# Designing a minibinder against PilT, mutation by mutation

The target is the PilT protein from Thermoplasmatales.

Target sequence: MTEKVVYLDSSAIIKRYVYENGSEIIRAQYHEAYMGNVLLSFNIWNIGEVIGIFDKAHRQKRITKEQLNAVMSRFSDETRRLRKIGMVRIIPLSERIIEDSWDFVIKYHIYAADALQITSALEVRCNEFYTGDERLHTVTLSSGLKSVYLG

Starting binder, 92 residues: MTYKELFKELEKIPDKDAQKVASELKNNFIKNLFELERLIYKFLYFALEKGLIDDEEEKKFVKEAEKFLEKNKGKSKEEQKKEIIKFIEKFV

Folding the sequences together gives this model.
Amino acid sequence: MTEKVVYLDSSAIIKRYVYENGSEIIRAQYHEAYMGNVLLSFNIWNIGEVIGIFDKAHRQKRITKEQLNAVMSRFSDETRRLRKIGMVRIIPLSERIIEDSWDFVIKYHIYAADALQITSALEVRCNEFYTGDERLHTVTLSSGLKSVYLG
Amino acid sequence: MTYKELFKELEKIPDKDAQKVASELKNNFIKNLFELERLIYKFLYFALEKGLIDDEEEKKFVKEAEKFLEKNKGKSKEEQKKEIIKFIEKFV
Repeated sequence: MTEKVVYLDSSAIIKRYVYENGSEIIRAQYHEAYMGNVLLSFNIWNIGEVIGIFDKAHRQKRITKEQLNAVMSRFSDETRRLRKIGMVRIIPLSERIIEDSWDFVIKYHIYAADALQITSALEVRCNEFYTGDERLHTVTLSSGLKSVYLG
Repeated sequence: MTYKELFKELEKIPDKDAQKVASELKNNFIKNLFELERLIYKFLYFALEKGLIDDEEEKKFVKEAEKFLEKNKGKSKEEQKKEIIKFIEKFV
């Protein structure tokens, strides 16, 4: 019965709540989570990044305040419910995860937050890593993880 | 819309996963409150994704379900099973 563990970076999480390229793939993963076939995962920093992406869209006037509140509510409520039934795991940022990420920053010349996603994904031994960022996709493959590029 | 009305609409959907959820509710083999909670969230997920309810209706159903789960959390295993059966009768 071991379910598949997937790691969602912030760009992947966004695709659940905002329709864009790759949203069908992410919606299918959420479907499988509701069916009990997939454990979704992301670290606690990813939550802040998703919030920031929605806030930026509002500051840039791409969405209204009402739309911002709605999407924030959907993200919060769904994450809470899936976590309650054991289908979302929010990974805490342990000292080890943080320290391990520094080598990824230096080796691959990536942002610290992206390195934290890789070390978080390694910690939970995810089966697949989902990202809309092509560079992160390449680095993740080089790190020994199976990575799915969402476009 | 009532749970019974929503259940009838869900049964009409030609989607095998939706049909499984309907079958689980109809056959009433739910063992505990955790399994009930999972089933309710699956049911409401399908209802929302198929456009049978909107976000506000989904929140209303979730609120009712969470109130039931909290009320019965501390009851004995036997009492919980009896309450689960009563709750499922709202659907079927």

However plausible they seem, the structures and binding effects described here are computed predictions, not measurements.

## 1. E58Y

The binder's E58, on helix 4, forms a salt bridge with the target's R81. True or false: E58Y is predicted to bind less tightly than the parent sequence, meaning the best design so far?

True, and the parent sequence stays. Y58 hydrogen bonds to target R81, and binder E66 loses its salt bridge to target K84. A rigid ring probably fits beside this arginine less comfortably than a flexible chain does.

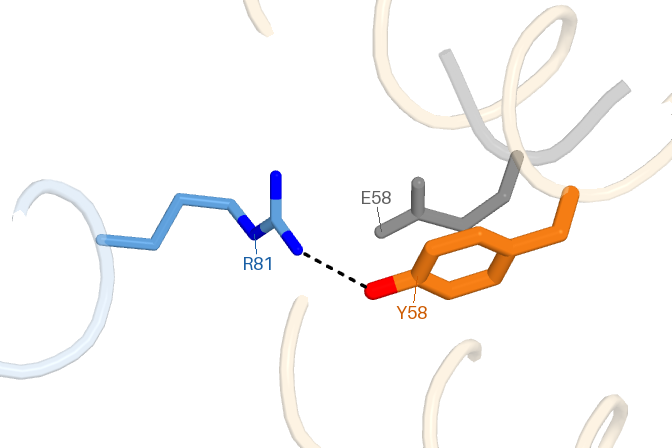
E58Y beside target R81, with the old side chain in gray, the new one in orange and the target in blue. Throughout, dashed lines are the polar contacts of just the one model drawn; the text goes by what most predictions agree on, which may be fewer bonds.

## 2. K42A+E66W+L69F

On binder helix 3, K42 rests against target Y34 and M35. On helix 4, E66 pairs with target R80 and K84, while L69 has no lasting contact. Does K42A+E66W+L69F retain, exceed or fall short of the parent sequence's predicted binding?

It falls far short. None of the new residues holds on to the target, the binder shifts, and its Y45 loses a hydrogen bond to target H31. Shortening residue 42 or enlarging residue 66 could unseat it, but this design cannot separate the causes.

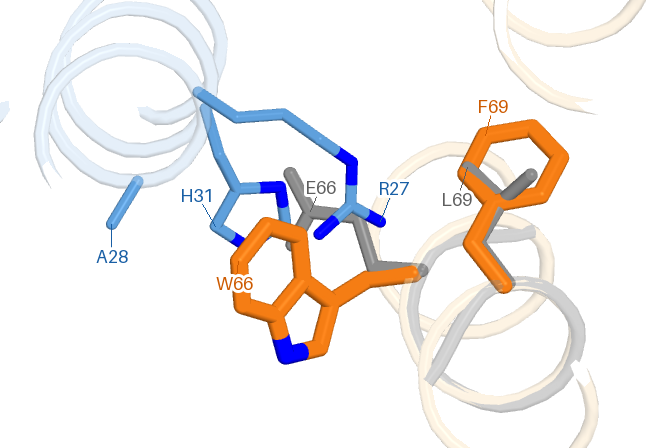
E66W and L69F with target R27, A28 and H31, the old binder laid onto the new pose.

## 3. E37L+Y45G+F46Y

Along binder helix 3, E37 pairs with target K84 and touches I85, Y45 hydrogen bonds to target H31 and lies against H31 and Y34, and F46 meets target H31 and M35. Which word suits the predicted binding of E37L+Y45G+F46Y, stronger or weaker?

Weaker, by a wide margin, and the binder can no longer be placed reliably. Glycine is a natural suspect because it removes the ring and tends to loosen helices, though the other mutations may contribute.

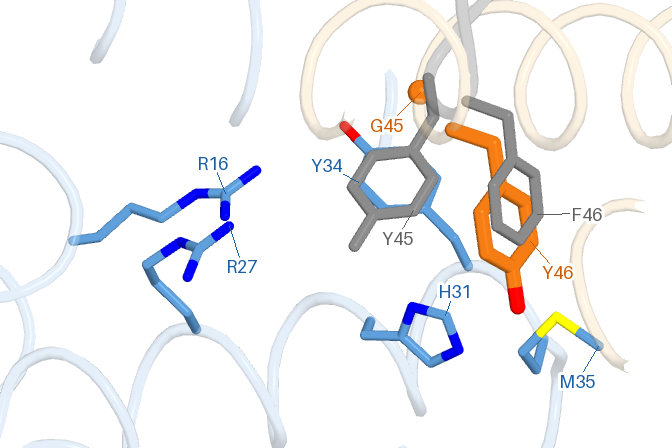
Y45G and F46Y with target R16, R27, H31, Y34 and M35.

## 4. F34N+E37W+Y45T

Binder F34 and E37 both touch target I85, with E37 also bridging to target K84, while binder Y45 engages target H31 and Y34. What verdict describes the predicted binding consequence of F34N+E37W+Y45T?

Decline, and a steep one, with no trustworthy arrangement of the complex. Small polar residues replace two aromatic rings while a bulky ring replaces a charge, which together probably spoil the fit of helix 3.

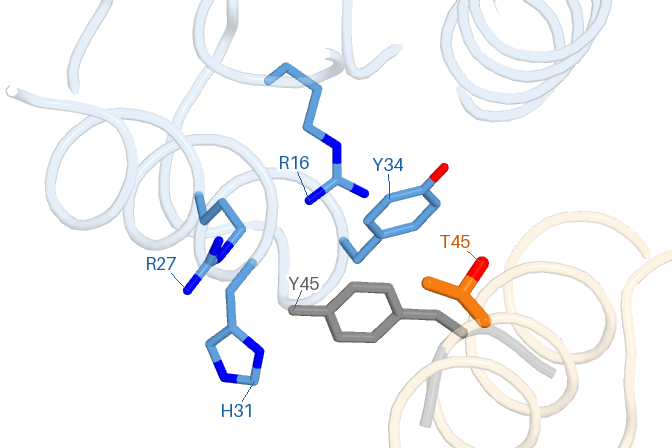
Y45T with target R16, R27, H31 and Y34.

## 5. K42M

Binder K42 lies against target Y34 and M35 without forming a salt bridge to the target. True or false: K42M is expected to bind less tightly than the parent sequence?

True, much less tightly, and the binder's position becomes uncertain. Methionine resembles the greasy stem of lysine, so the old contacts do not explain the loss. The charged tip may matter in a way they do not reveal.

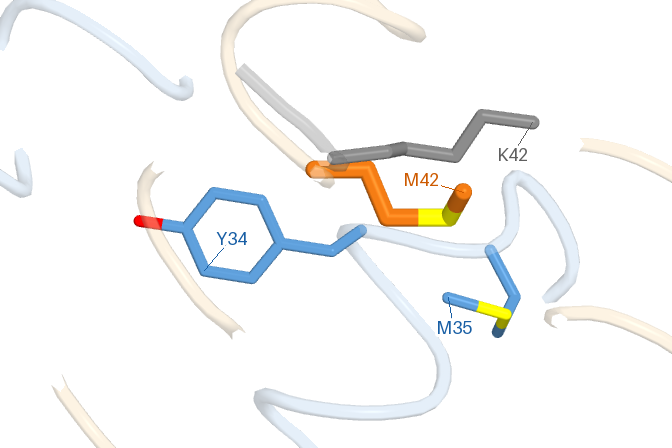
K42M with target Y34 and M35.

## 6. E66Y

Binder E66 offers its negative charge to target R80 and K84. Does E66Y keep, surpass or fall below the modelled binding of the parent sequence?

It falls far below, leaving no dependable picture of the interface. Tyrosine removes the charge and adds bulk at once, and its ring may be hard to accommodate beside these long basic side chains.

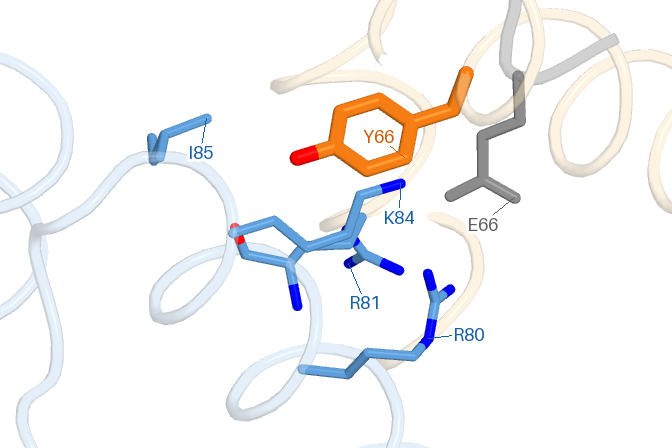
E66Y laid onto the earlier design's pose, with target R80, R81, K84 and I85.

## 7. E66D

E66D keeps the charge that pairs with target R80 and K84 but shortens the side chain by one carbon. Is predicted binding stronger or weaker?

Neither: it is about equal, and the parent sequence stays. D66 still bridges to target K84 but no longer to R80, suggesting that the latter pairing is dispensable.

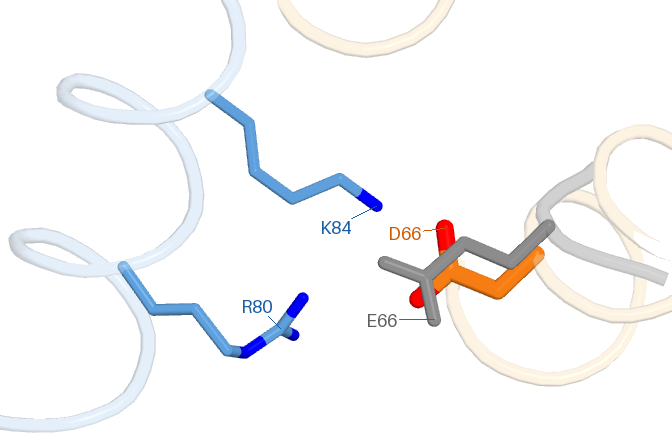
E66D with target R80 and K84.

## 8. E58F

E58F replaces the glutamate that pairs with target R81 with a nonpolar ring. What is the predicted effect on binding?

Decline. F58 leans against target R81, while its neighbor K59 loses a hydrogen bond to target S73. Aromatic rings often pair well with arginine, but here the ring may nudge helix 4 out of its best position.

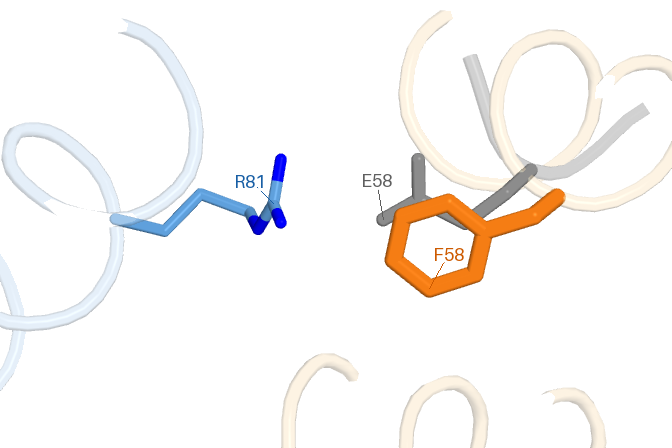
E58F with target R81.

## 9. D17E+K20E+E58F

On binder helix 2, D17 hydrogen bonds to target H31 and touches H31 and M35, while K20 has no stable partner on the target. Binder E58 pairs with target R81. True or false: D17E+K20E+E58F is predicted to bind less tightly than the parent sequence?

True. E17 keeps the hydrogen bond but approaches the like-charged target E32, E20 stays out of contact, and F58 rests on target R81. Binder E49 and K59 lose their links to target R16 and S73, respectively. E58F alone already causes a decline, so charge repulsion need not be the reason.

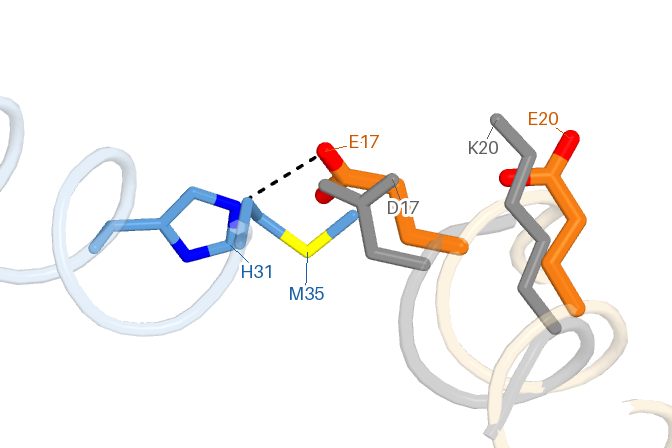
D17E and K20E with target H31 and M35.

## 10. E58W

E58W puts the largest aromatic side chain where glutamate bridges to target R81. Does it retain, exceed or fall short of the parent sequence's computed binding?

It falls far short. W58 lies against target R81, and binder E37 gains packing against target K84 while binder E66 loses its salt bridge there. The biggest ring does the most harm, which suggests a problem of size and shape.

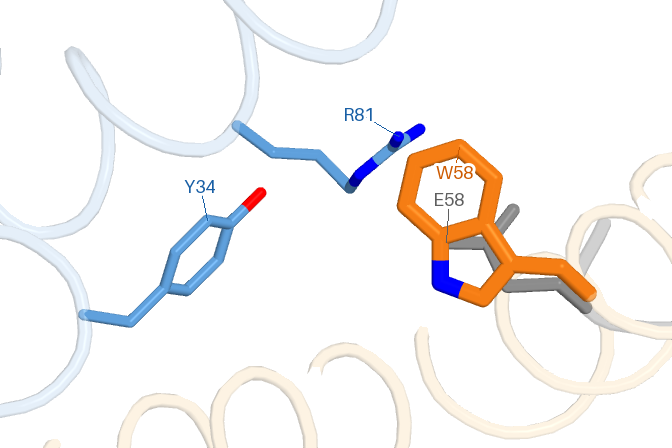
E58W with target Y34 and R81.

## 11. D17E

Binder D17 hydrogen bonds to target H31 and nestles against H31 and M35. With D17E alone, is binding expected to be stronger or weaker?

Neither, so the mutation is not kept. E17 preserves the hydrogen bond and gives up the packing, which implies that the packing contributes little.

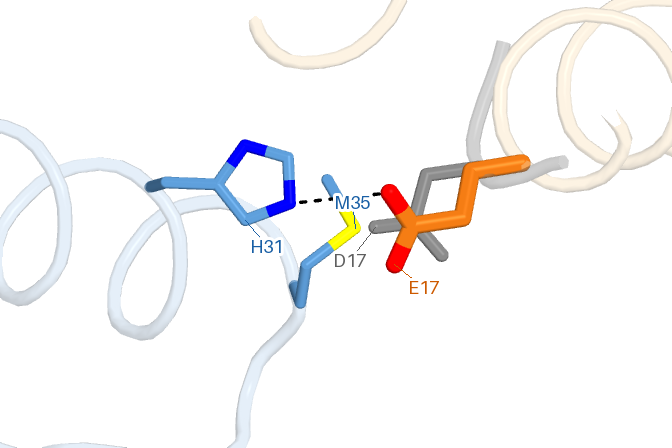
D17E with target H31 and M35.

## 12. R38S+K42W+D55W

Binder R38 rests on target I85, binder K42 meets target Y34 and M35, and binder D55, on helix 4, only grazes target R74. Which verdict sums up the predicted effect of R38S+K42W+D55W?

Decline, a severe one, with no convincing placement of the binder. Losing K42 could be enough, given the result of K42M, but trimming residue 38 and enlarging residue 55 may add to it.

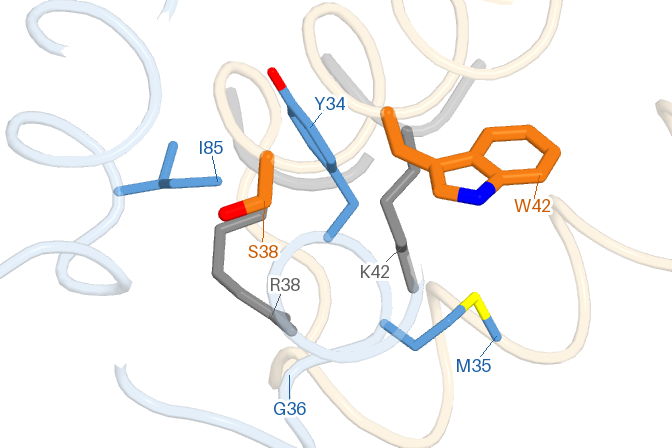
K42W and R38S with target Y34, M35, G36 and I85.

## 13. L48N

Binder L48 sits on helix 3 and makes no sustained contact with the target. True or false: L48N is predicted to bind less tightly than the parent sequence?

False: it is predicted to bind more tightly, and L48N joins the parent sequence. N48 has no sustained contact either, so direct interactions do not explain the gain. An indirect effect on how helix 3 sits is possible.

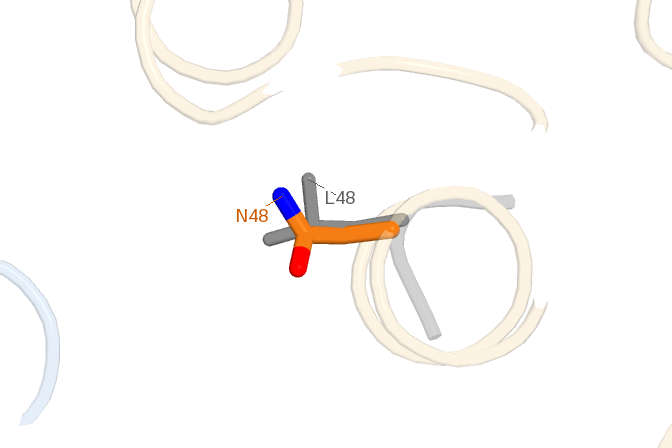
L48N, with no target residue near enough to draw.

## 14. I30S+E58Y+E66D

Binder I30 lies in a loop with no regular target contact. Binder E58 pairs with target R81, and binder E66 with target R80 and K84. Does I30S+E58Y+E66D match, beat or trail the new parent sequence in predicted binding?

It trails badly, and the complex has no reliable geometry. Earlier, E58Y costs less than this and E66D is neutral. Serine may weaken the binder's own fold, or the mutations may be harder to tolerate together.

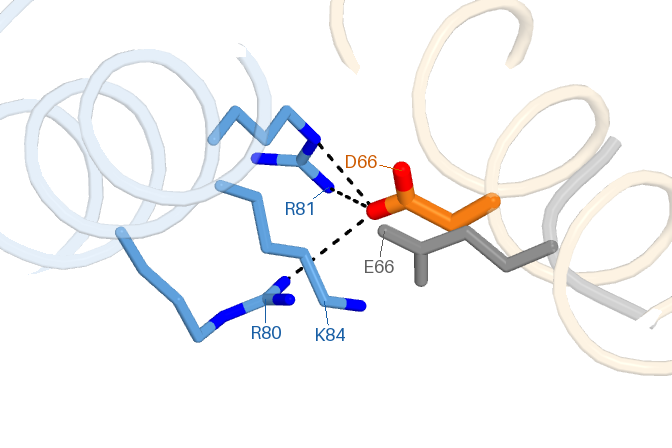
E66D with target R80, R81 and K84.

## 15. E58Y

E58Y again replaces the salt-bridge partner of target R81, now in a binder carrying L48N. Is modelled binding stronger or weaker?

Weaker. Y58 both hydrogen bonds to and lies against target R81, but binder D55 loses its salt bridge and packing with target R74, and binder K59 loses its bond to target S73. The ring appears to make its own contacts at its neighbors' expense.

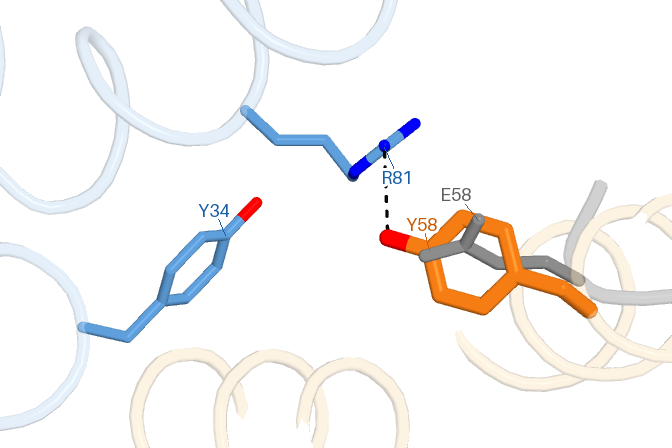
E58Y with target Y34 and R81.

## 16. E66Q

E66Q keeps roughly the shape of the glutamate that bridges to target R80 and K84 but removes its charge. What is the predicted consequence for binding?

None, or close to it, and E66 stays. Q66 merely brushes target R81, yet losing the salt bridges costs little. The trouble with E66Y is therefore more likely its bulk than its lack of charge.

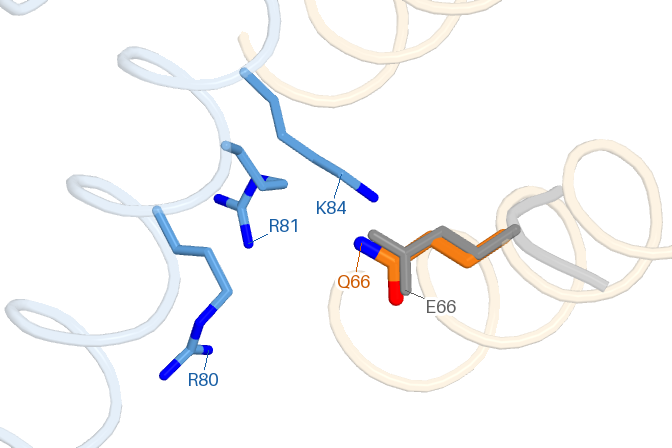
E66Q with target R80, R81 and K84.

## 17. A18L+K50Y+E58M

Binder A18, on helix 2, and K50, on helix 3, have no persistent target contacts, while E58 pairs with target R81. True or false: A18L+K50Y+E58M is expected to bind less tightly than the parent sequence?

False: predicted binding is tighter, and all three mutations are carried forward. M58 lies against target R81, while L18 and Y50 still have no persistent partner on the target. Flexible methionine may fit where rigid rings do not, but no mutation here is tested alone, so the gain belongs to the set.

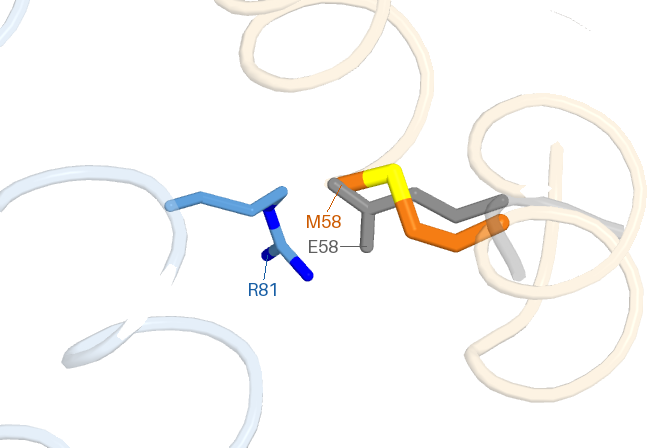
E58M with target R81.

## 18. F29R+L69M+E70K

Binder F29, in a loop, and L69 and E70, on helix 4, do not consistently touch the target. Does F29R+L69M+E70K retain, exceed or fall short of the updated parent sequence's predicted binding?

It roughly retains it and is not adopted. The new side chains also stay off the target, which probably explains why even a charge reversal matters little.

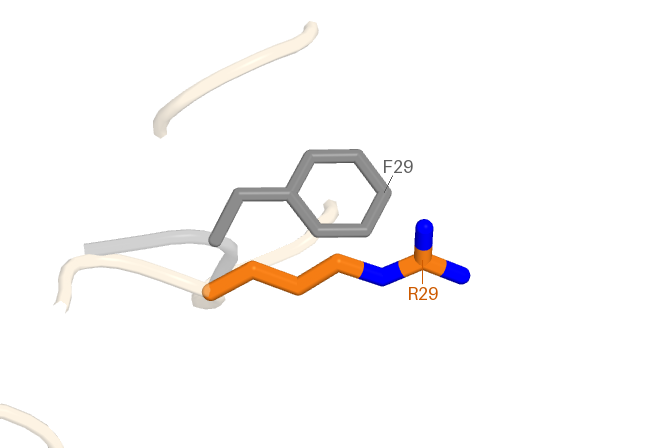
F29R, with no target residue close enough to show.

## What the target wants from a binder

The best design is A18L+L48N+K50Y+E58M, predicted to bind far better than the starting binder.

Final sequence: MTYKELFKELEKIPDKDLQKVASELKNNFIKNLFELERLIYKFLYFANEYGLIDDEEMKKFVKEAEKFLEKNKGKSKEEQKKEIIKFIEKFV

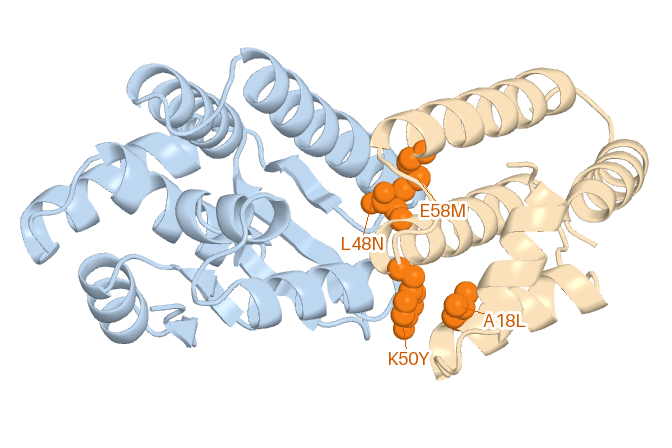
The whole final complex, with the target in pale blue, the binder in pale orange and side chains that differ from the start as orange spheres.

The predictions favor keeping binder helix 3 as the center of the interface. Aromatic Y45 and F46, together with K42, cover the target's H31, Y34 and M35. Binder F34, E37, R38 and Y41 gather around target I85, with E37 also pairing with target K84 and Y41 touching target R81. Of these binder residues, only K42 is mutated alone, and even methionine fails to replace it. Evidence for the others comes from contacts or combined mutations.

Around this center, the favored design meets target arginines with acids: binder E49 pairs with target R16 and R27, and binder D55 with target R74. Binder K59 hydrogen bonds to target S73, and either aspartate or glutamate at binder position 17 bonds to target H31. Beside target R81, which binder V62 also touches, the predictions favor a flexible methionine or glutamate at position 58. Binder position 66 accepts glutamate, aspartate or glutamine.

The predictions disfavor aromatic rings at binder positions 58 and 66, replacing K42, and combinations that strip the aromatic face of helix 3. Both gains involve residues without lasting target contacts, so positions outside the interface also deserve testing.